# Substitutions in a minibinder against the CWC27 cyclophilin-type domain

The target is the PPIase cyclophilin-type domain of rat spliceosome-associated protein CWC27 homolog.

Target sequence: TNGKVLLKTTAGDIDIELWSKEAPKACRNFIQLCLEAYYDNTIFHRVVPGFIVQGGDPTGTGTGGESVYGAPFKDEFHSRLRFNRRGLVAMANAGPHDNGSQFFFTLGRADELNNKHTIFGKVTGDTVYNMLRLTEVDIDDEERPRNPHRIKSCEV

Starting binder sequence: MKLDKAGEKIIKEVESDDKLTDDQKKDLVKDLKKAVKKIKKAKNKEEFEELAIKYVMIIISYNLGGGKKIAKALNKIKKKAKKLLEKEVEKQ

Predicted complex (target, then binder):
């Protein structure tokens, strides 16, 4: 019943299991944006070692991206979904109910994000090591990679 | 300067910022105050180091999708926090 998305990236493929029952709007958004090739050739524009890797902004600036719904959409928190491990997939935002297209992977426990970012899936299997390769880049003082990895294409 | 006082100094910097919205300031200050409370309870250098890193990560977490002006303000606060807290951890 859980959806799956394959991100084909310059650091290798990343398999994502989606939790559509817990976060239906976020999962629908992510799936549809993948199907529309919205994420194709987008970079992972922010890497914070030991914390998160963020992407999903077609402008590459960290300030862009739109949801499939054409407007920011509501948060979907679930009490059993906590930022307690690496490999979680979550929506980026700049405040409550401000979900667009940007998402991030956790690189470790990040309790400070609980009840602030919708968790909508996880990276599965050995592809977690490809996720970690996204971080093997030189990073500036704003956590921006100098030579970022990118999503080449998505398979749903 | 003790680590908890360094954290309180950064909180005042957030409160005085003119680029963040009032709601963003309120939420960030609330989170940073919780972090300072944990720092006040820390007993050794290893705990201080861990808590200082978590403090900076809280600031970073608010810059996961904001506009250019907000991102610039948060990055400035983050850089100051990182510099000040790392200095105080080294003194432990």
């Amino acid at each position: 019943t859980n959806g799956k998305v394959l991100l084909k990236t310059t650091a290798g493929d990343i398999d994502i299991e989606l939790w559509s029952k817990e976060a239906p709007k976020a999962c629908r958004n992510f799936i549809q944006l993948c199907l529309e090739a919205y994420y194709d050739n987008t970079i992972f524009h922010r890497v914070v070692p030991g914390f998160i890797v963020q992407g999903g902004d077609p402008t590459g600036t960290g300030t862009g991206g739109e949801s499939v719904y054409g407007a920011p959409f509501k948060d979907e928190f679930h009490s059993r979904l906590r930022f307690n491990r690496r490999g979680l997939v979550a929506m980026a935002n700049a405040g409550p109910h401000d979900n667009g297209s940007q998402f991030f992977f956790t690189l470790g426990r990040a309790d400070e994000l609980n009840n602030k970012h919708t968790i909508f899936g996880k990276v599965t299997g050995d592809t977690v090591y490809n996720m970690l390769r996204l971080t093997e880049v030189d990073i500036d003082d704003e956590e921006r990679p100098r030579n970022p990895h990118r999503i080449k294409s998505c398979e749903v | 300067m003790k680590l908890d006082k360094a954290g309180e100094k950064i909180i005042k910097e957030v409160e005085s910022d003119d680029k963040l919205t009032d709601d963003q300031k309120k939420d960030l200050v609330k989170d940073l105050k919780k972090a300072v409370k944990k720092i006040k309870k820390a007993k050794n250098k290893e705990e201080f180091e861990e808590l200082a890193i978590k403090y900076v990560m809280i600031i970073i977490s608010y810059n996961l999708g904001g506009g250019k002006k907000i991102a610039k303000a948060l990055n400035k606060i983050k850089k100051k926090a990182k510099k000040l807290l790392e200095k105080e951890v080294e003194k432990q």

All structures and binding outcomes described here are computational predictions, not experimental measurements.

## 1. M57Q, N63R and K68Y

With M57Q, N63R and K68Y in place, predicted binding is far weaker than for the starting design, which remains the incumbent. Originally, Met57 in binder helix 3 rests against target Phe51, loop residue Asn63 hydrogen-bonds through its backbone to target Arg46, and Lys68 in helix 4 grazes target Thr63. The variant cannot be placed reliably, and no single substitution can be blamed.

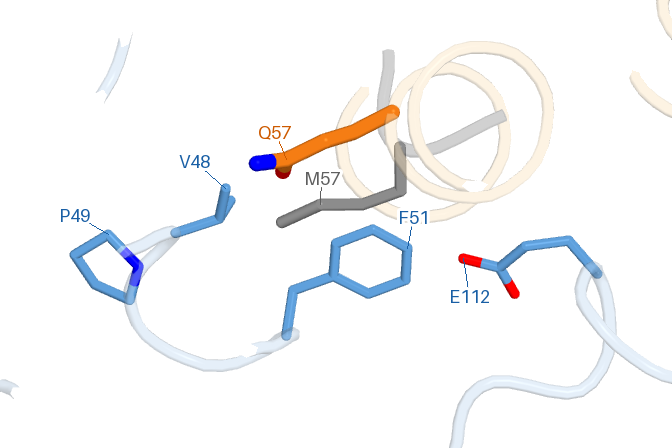
M57Q overlaid on the earlier pose, with the old side chain gray, the new one orange, and target Val48, Pro49, Phe51 and Glu112 blue. Dashes in these pictures mark polar contacts in a single prediction; the text follows the consensus of the predictions, so the two can differ.

## 2. S61Q

The binder carrying S61Q is predicted to underperform the incumbent by a wide margin. Ser61, in helix 3, lightly contacts target Phe51, Leu113 and His117. Glutamine may be too large for this space, although the variant yields no dependable pose to confirm it.

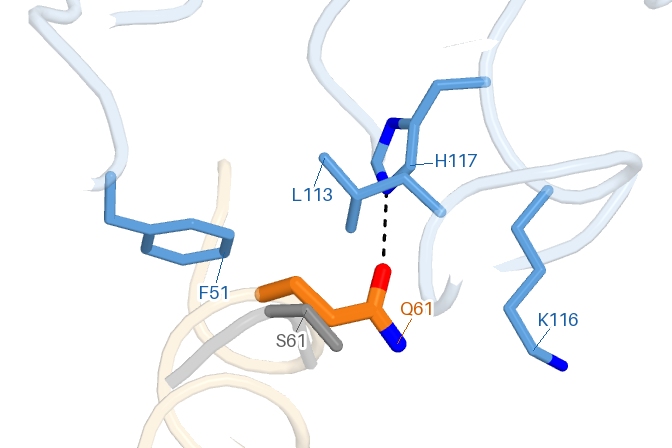
S61Q beside target Phe51, Leu113, Lys116 and His117.

## 3. I58T, S61W and K79N

When I58T, S61W and K79N are introduced, predicted binding is greatly weakened. In the incumbent, Ile58 of helix 3 lies against target Glu112, and Lys79 of helix 4 forms a salt bridge with target Asp141. The variant's placement is uncertain. Crowding at position 61 would fit the S61Q result, but the other substitutions may contribute.

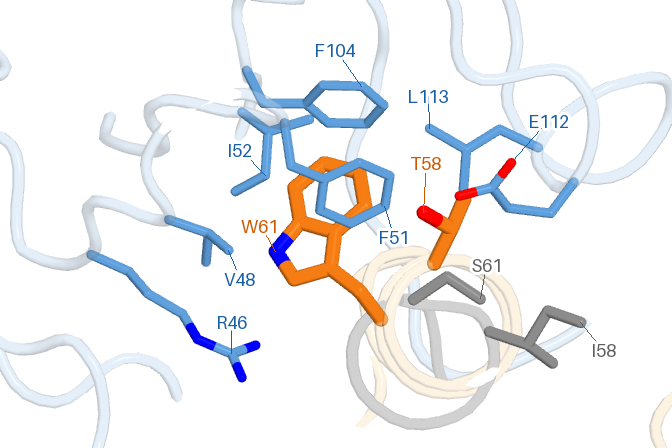
S61W and I58T overlaid on the earlier pose, near target Phe51, Phe104, Glu112 and Leu113.

## 4. D31T

As for D31T, the binder is predicted to bind worse. Asp31, in helix 2, forms a salt bridge with target Lys116, whereas neutral threonine offers a hydrogen bond and packing. The binder shifts, and its Leu64 loses contact with target Ile52 and a backbone bond to target Asn93. New salt bridges from binder Asp27 and Lys54 apparently do not compensate.

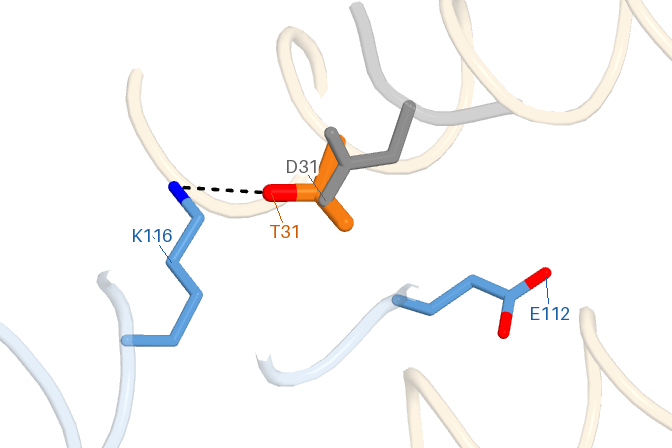
D31T with target Glu112 and Lys116.

## 5. M57R

With M57R in place, predicted binding is far stronger, and this variant becomes the incumbent. Arginine preserves methionine's contact with target Phe51 while adding packing and a salt bridge with target Glu112, plus a hydrogen bond to the target backbone at Arg109. Its aliphatic stem probably stands in for methionine while its charged tip reaches polar partners.

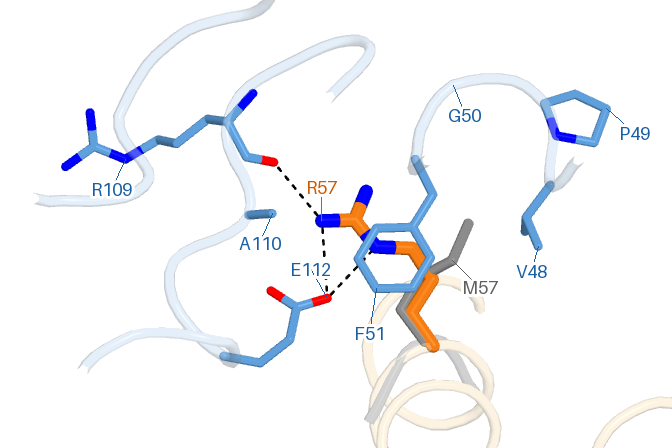
M57R among target Gly50, Phe51, Arg109 and Glu112.

## 6. R57K, Y62W and K68R

The binder carrying R57K, Y62W and K68R falls far below the incumbent in predicted binding. No trustworthy pose emerges. Lysine may not reproduce the hydrogen bonding of Arg57, and tryptophan may disrupt the bond from Tyr62, in helix 3, to target Lys116, but neither effect is isolated.

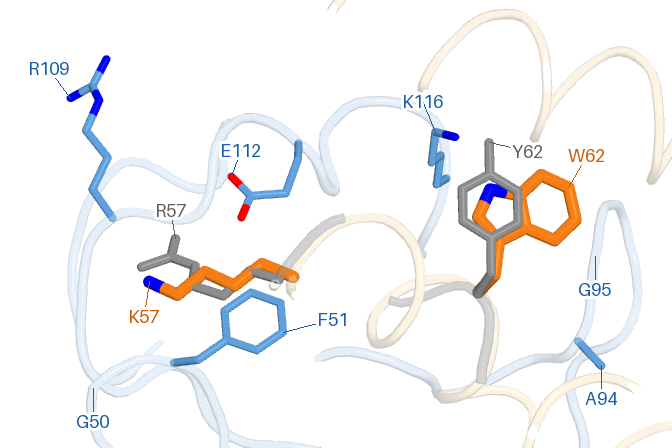
R57K and Y62W with target Phe51, Arg109, Glu112 and Lys116.

## 7. L64K

When L64K is introduced, modelled binding is weakened. Leu64, in the binder loop between helices 3 and 4, nestles against target Gln54 and His117. Lysine instead lies along target Ala92 and Asn93 and pairs with Asp98. The binder shifts and loses hydrogen bonds to target Arg46 and Arg109, suggesting that the new salt bridge costs more than it supplies.

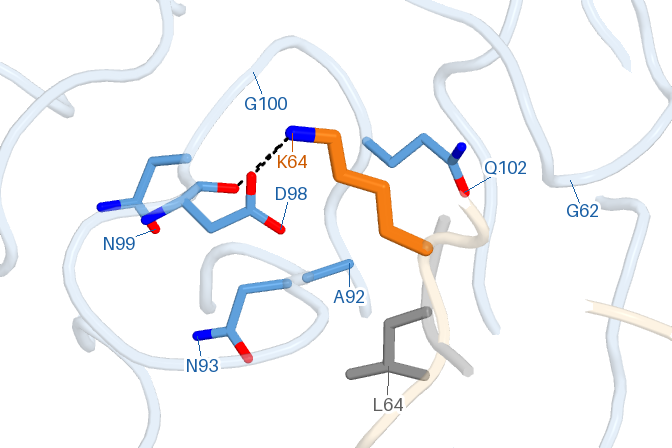
L64K near target Ala92, Asn93 and Asp98, with the old binder overlaid on the new pose.

## 8. G65Y

As for G65Y, computed binding ends up worse. Gly65, in the same loop, only brushes target Gly62, Asn93 and Ala94, while tyrosine settles against Ala94. The contacts do not explain the decline; the loop may need glycine's backbone freedom.

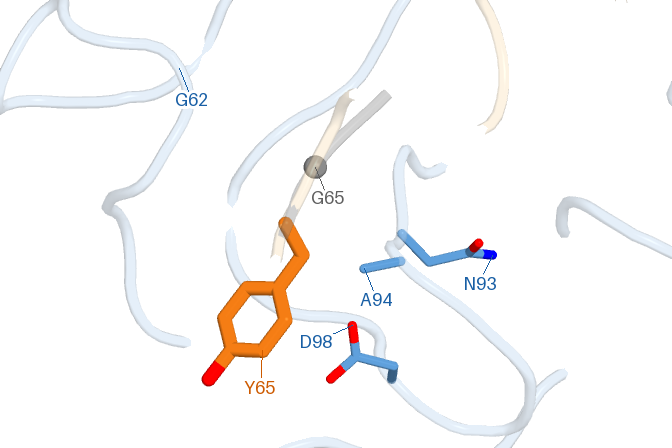
G65Y beside target Gly62, Asn93, Ala94 and Asp98.

## 9. L64H

With L64H in place, predicted binding is weaker than for the incumbent. The residue leaves target Gln54 and His117 for Ala92, Asn93 and Gln102. As with lysine, the binder moves and forfeits hydrogen bonds to target Arg46 and Arg109, which suggests that nonpolar leucine helps seat the loop.

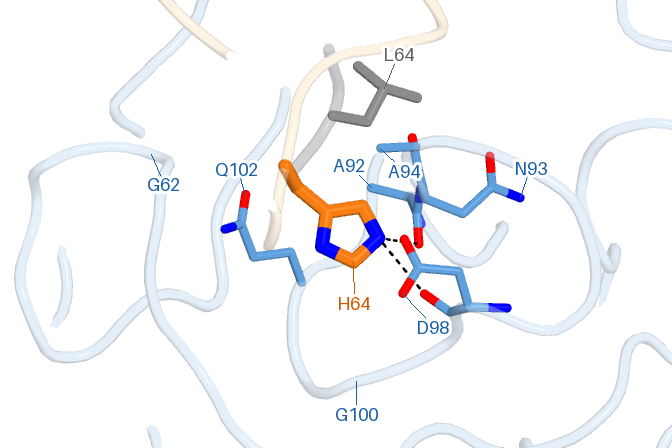
L64H near target Ala92, Asn93 and Gln102, with the old binder overlaid on the new pose.

## 10. L3A, R57Y and K78M

The binder carrying L3A, R57Y and K78M is predicted to underperform the incumbent greatly. Tyr57 retains target Phe51 but loses arginine's polar bonds. In helix 4, Met78 gives up lysine's salt bridge to target Glu143 and hydrogen bond to the target backbone at Asp141. Either loss could matter, while position 3, in helix 1, has no lasting target contact before or after.

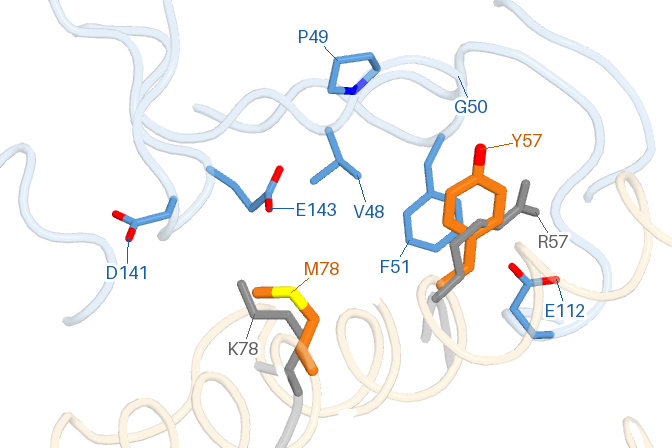
R57Y and K78M with target Phe51, Glu112, Asp141 and Glu143.

## 11. D17N, A71H and K78R

When D17N, A71H and K78R are introduced, predicted binding is greatly improved, and all three join Arg57 in the new incumbent. His71, in helix 4, reaches target Thr63, where alanine made no steady contact. Arg78 keeps lysine's bonds and adds packing against target Glu143, despite approaching the positive target Arg46. Binder loop position 17 remains without a stable partner.

Meanwhile, binder Arg57 loses its salt bridge and switches its hydrogen bond from target Arg109 to Gly50, and the binder backbone at Ser61 bonds to target His117. The gain cannot be assigned to one substitution.

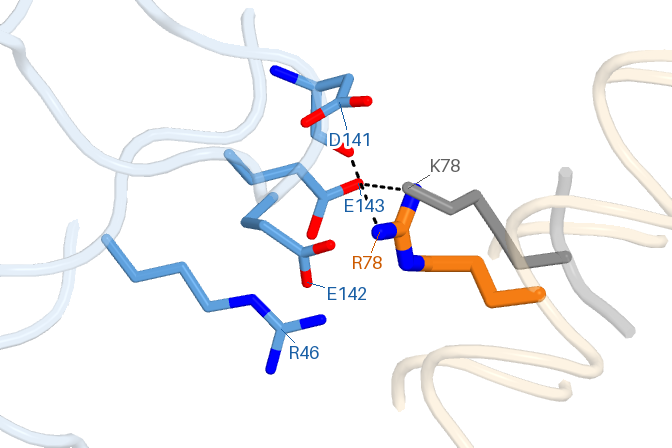
K78R among target Arg46, Asp141, Glu142 and Glu143.

## 12. K79R

As for K79R, the binder is expected to bind worse. Lys79 forms salt bridges with target Asp141 and Glu142, but arginine retains only the latter, and binder Ile58 loses its packing against target Glu112. Since charge is conserved, side-chain geometry seems to matter.

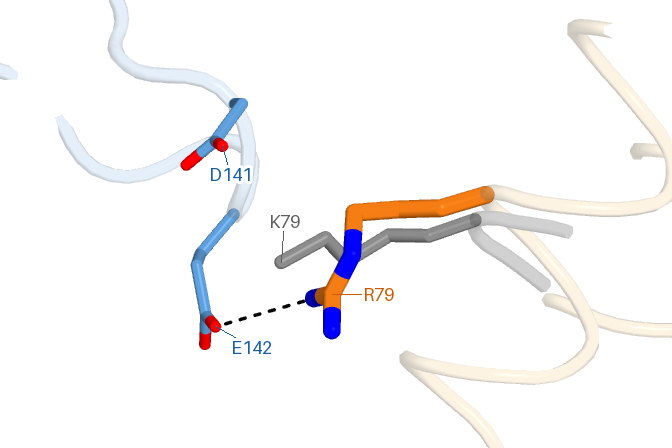
K79R beside target Asp141 and Glu142.

## 13. R78E

With R78E in place, modelled binding is weaker. Glutamate pairs with target Arg46, but now faces a like charge at target Glu143 and no longer bonds to the Asp141 backbone. Binder Asn75 also loses its hydrogen bond to target Glu142. Complementing this acidic loop appears more valuable than satisfying Arg46.

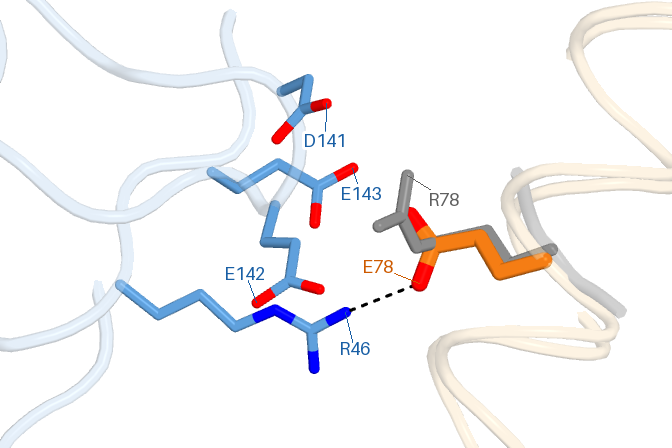
R78E among target Arg46, Asp141, Glu142 and Glu143.

## 14. R57L, I58R and L64H

The binder carrying R57L, I58R and L64H trails far behind the incumbent in predicted binding. The incumbent's Leu64 sits among target Ile52, Gln54, Ala92, Phe104 and His117, a largely nonpolar pocket. Histidine was already unfavorable there alone, and removing Arg57 and Ile58 may compound the loss, though the variant's pose is unresolved.

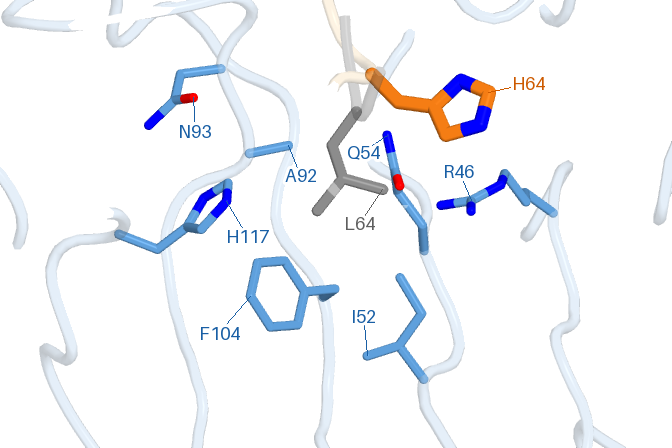
L64H with target Ile52, Gln54, Ala92, Phe104 and His117.

## 15. I58K, I60K and K68Y

When I58K, I60K and K68Y are introduced, computed binding is sharply weakened. In the incumbent, Ile60 of helix 3 covers target Val48 and Phe51, while Ile58 and Lys68 meet target Glu112 and Thr63, respectively. Placing a charge on the nonpolar Val48 and Phe51 surface is plausibly costly, but without a reliable pose or separate variants this remains conjecture.

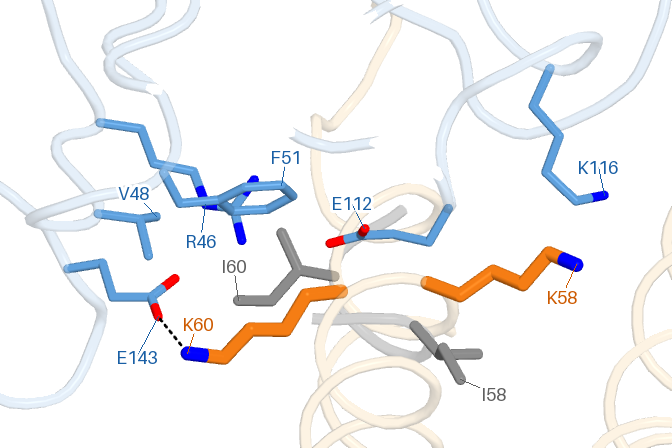
I60K and I58K near target Val48, Phe51, Glu112 and Lys116.

## 16. R57M

As for the reversion R57M, predicted binding ends up far worse. Methionine still contacts target Phe51 and Glu112 but cannot donate the hydrogen bond to target Gly50. Binder Leu64 also loses target Ile52 and cedes its backbone bond with target Asn93 to binder Gly65. Together with variant 5, this suggests that packing alone cannot replace arginine's polar tip.

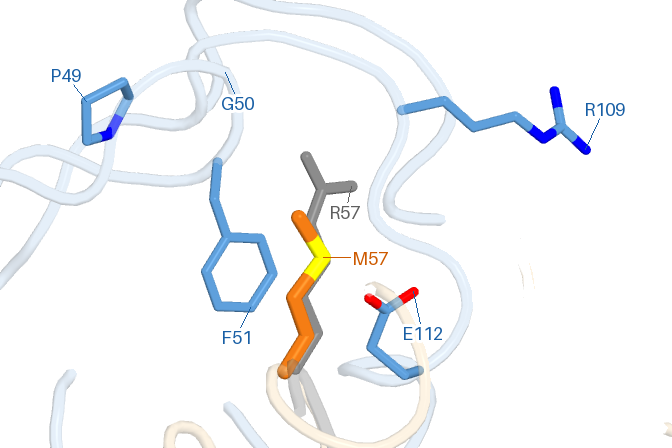
R57M among target Gly50, Phe51, Arg109 and Glu112.

## 17. I58L

With I58L in place, predicted binding is far weaker. Both isomers lie against target Glu112, and binder Gly65 even gains a backbone bond to target Asn93. These contacts leave the large decline unexplained, although isoleucine's branching near the backbone may fit better.

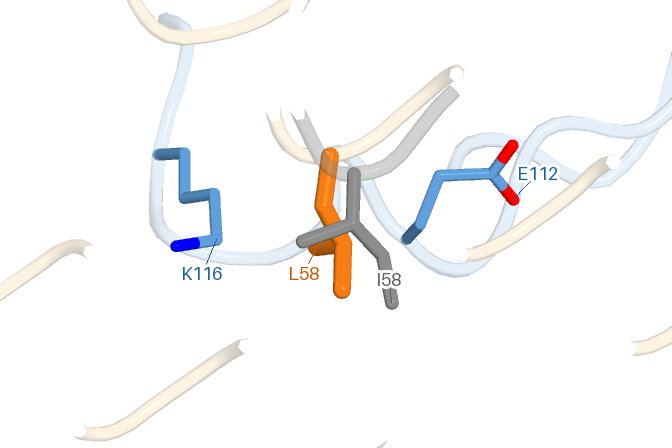
I58L beside target Glu112 and Lys116.

## 18. G65H

The binder carrying G65H is predicted to underperform the incumbent severely. Histidine presses against target Asn93, which glycine only skims. Binder Arg57 regains its salt bridge with target Glu112, but binder Ile58 loses its packing there. As with tyrosine, a bulky replacement may strain the loop.

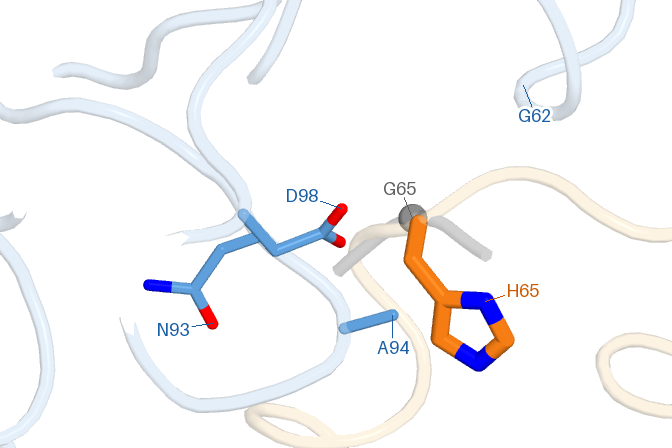
G65H beside target Gly62, Asn93, Ala94 and Asp98.

## The final design and what the predictions favor

The best design overall is variant 11, carrying D17N, M57R, A71H and K78R. Its interface is modelled with confidence, and its predicted binding far exceeds that of the starting design.

Final binder sequence: MKLDKAGEKIIKEVESNDKLTDDQKKDLVKDLKKAVKKIKKAKNKEEFEELAIKYVRIIISYNLGGGKKIHKALNKIRKKAKKLLEKEVEKQ

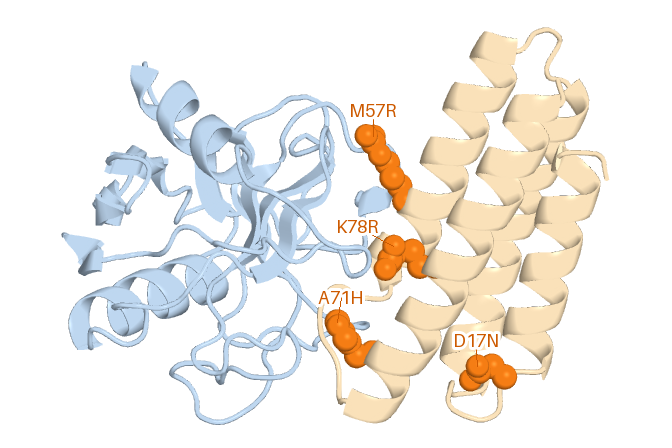
The final complex, with the target pale blue, the binder pale orange and side chains that differ from the start as orange spheres.

In binder helix 3, the predictions favor arginine at position 57, combining packing against target Phe51 with a hydrogen bond to the target backbone. They also favor isoleucine at 58, even over leucine, and small serine at 61. Nonpolar Ile60 appears suited to target Val48 and Phe51, though it was never changed alone. The following binder loop does best with leucine at 64, filling the pocket by target Phe104, and glycine at 65.

Around this core, the predictions favor complementary charges: binder Asp31 for target Lys116, and binder Arg78 and Lys79 for the acidic target loop from Asp141 to Glu143. The advantage of Arg78 over lysine, like that of binder His71, is supported only in combination. They argue against bulk at binder positions 61 and 65, polar side chains at 64, an acid at 78, and accepting a new salt bridge at the price of displacing the binder.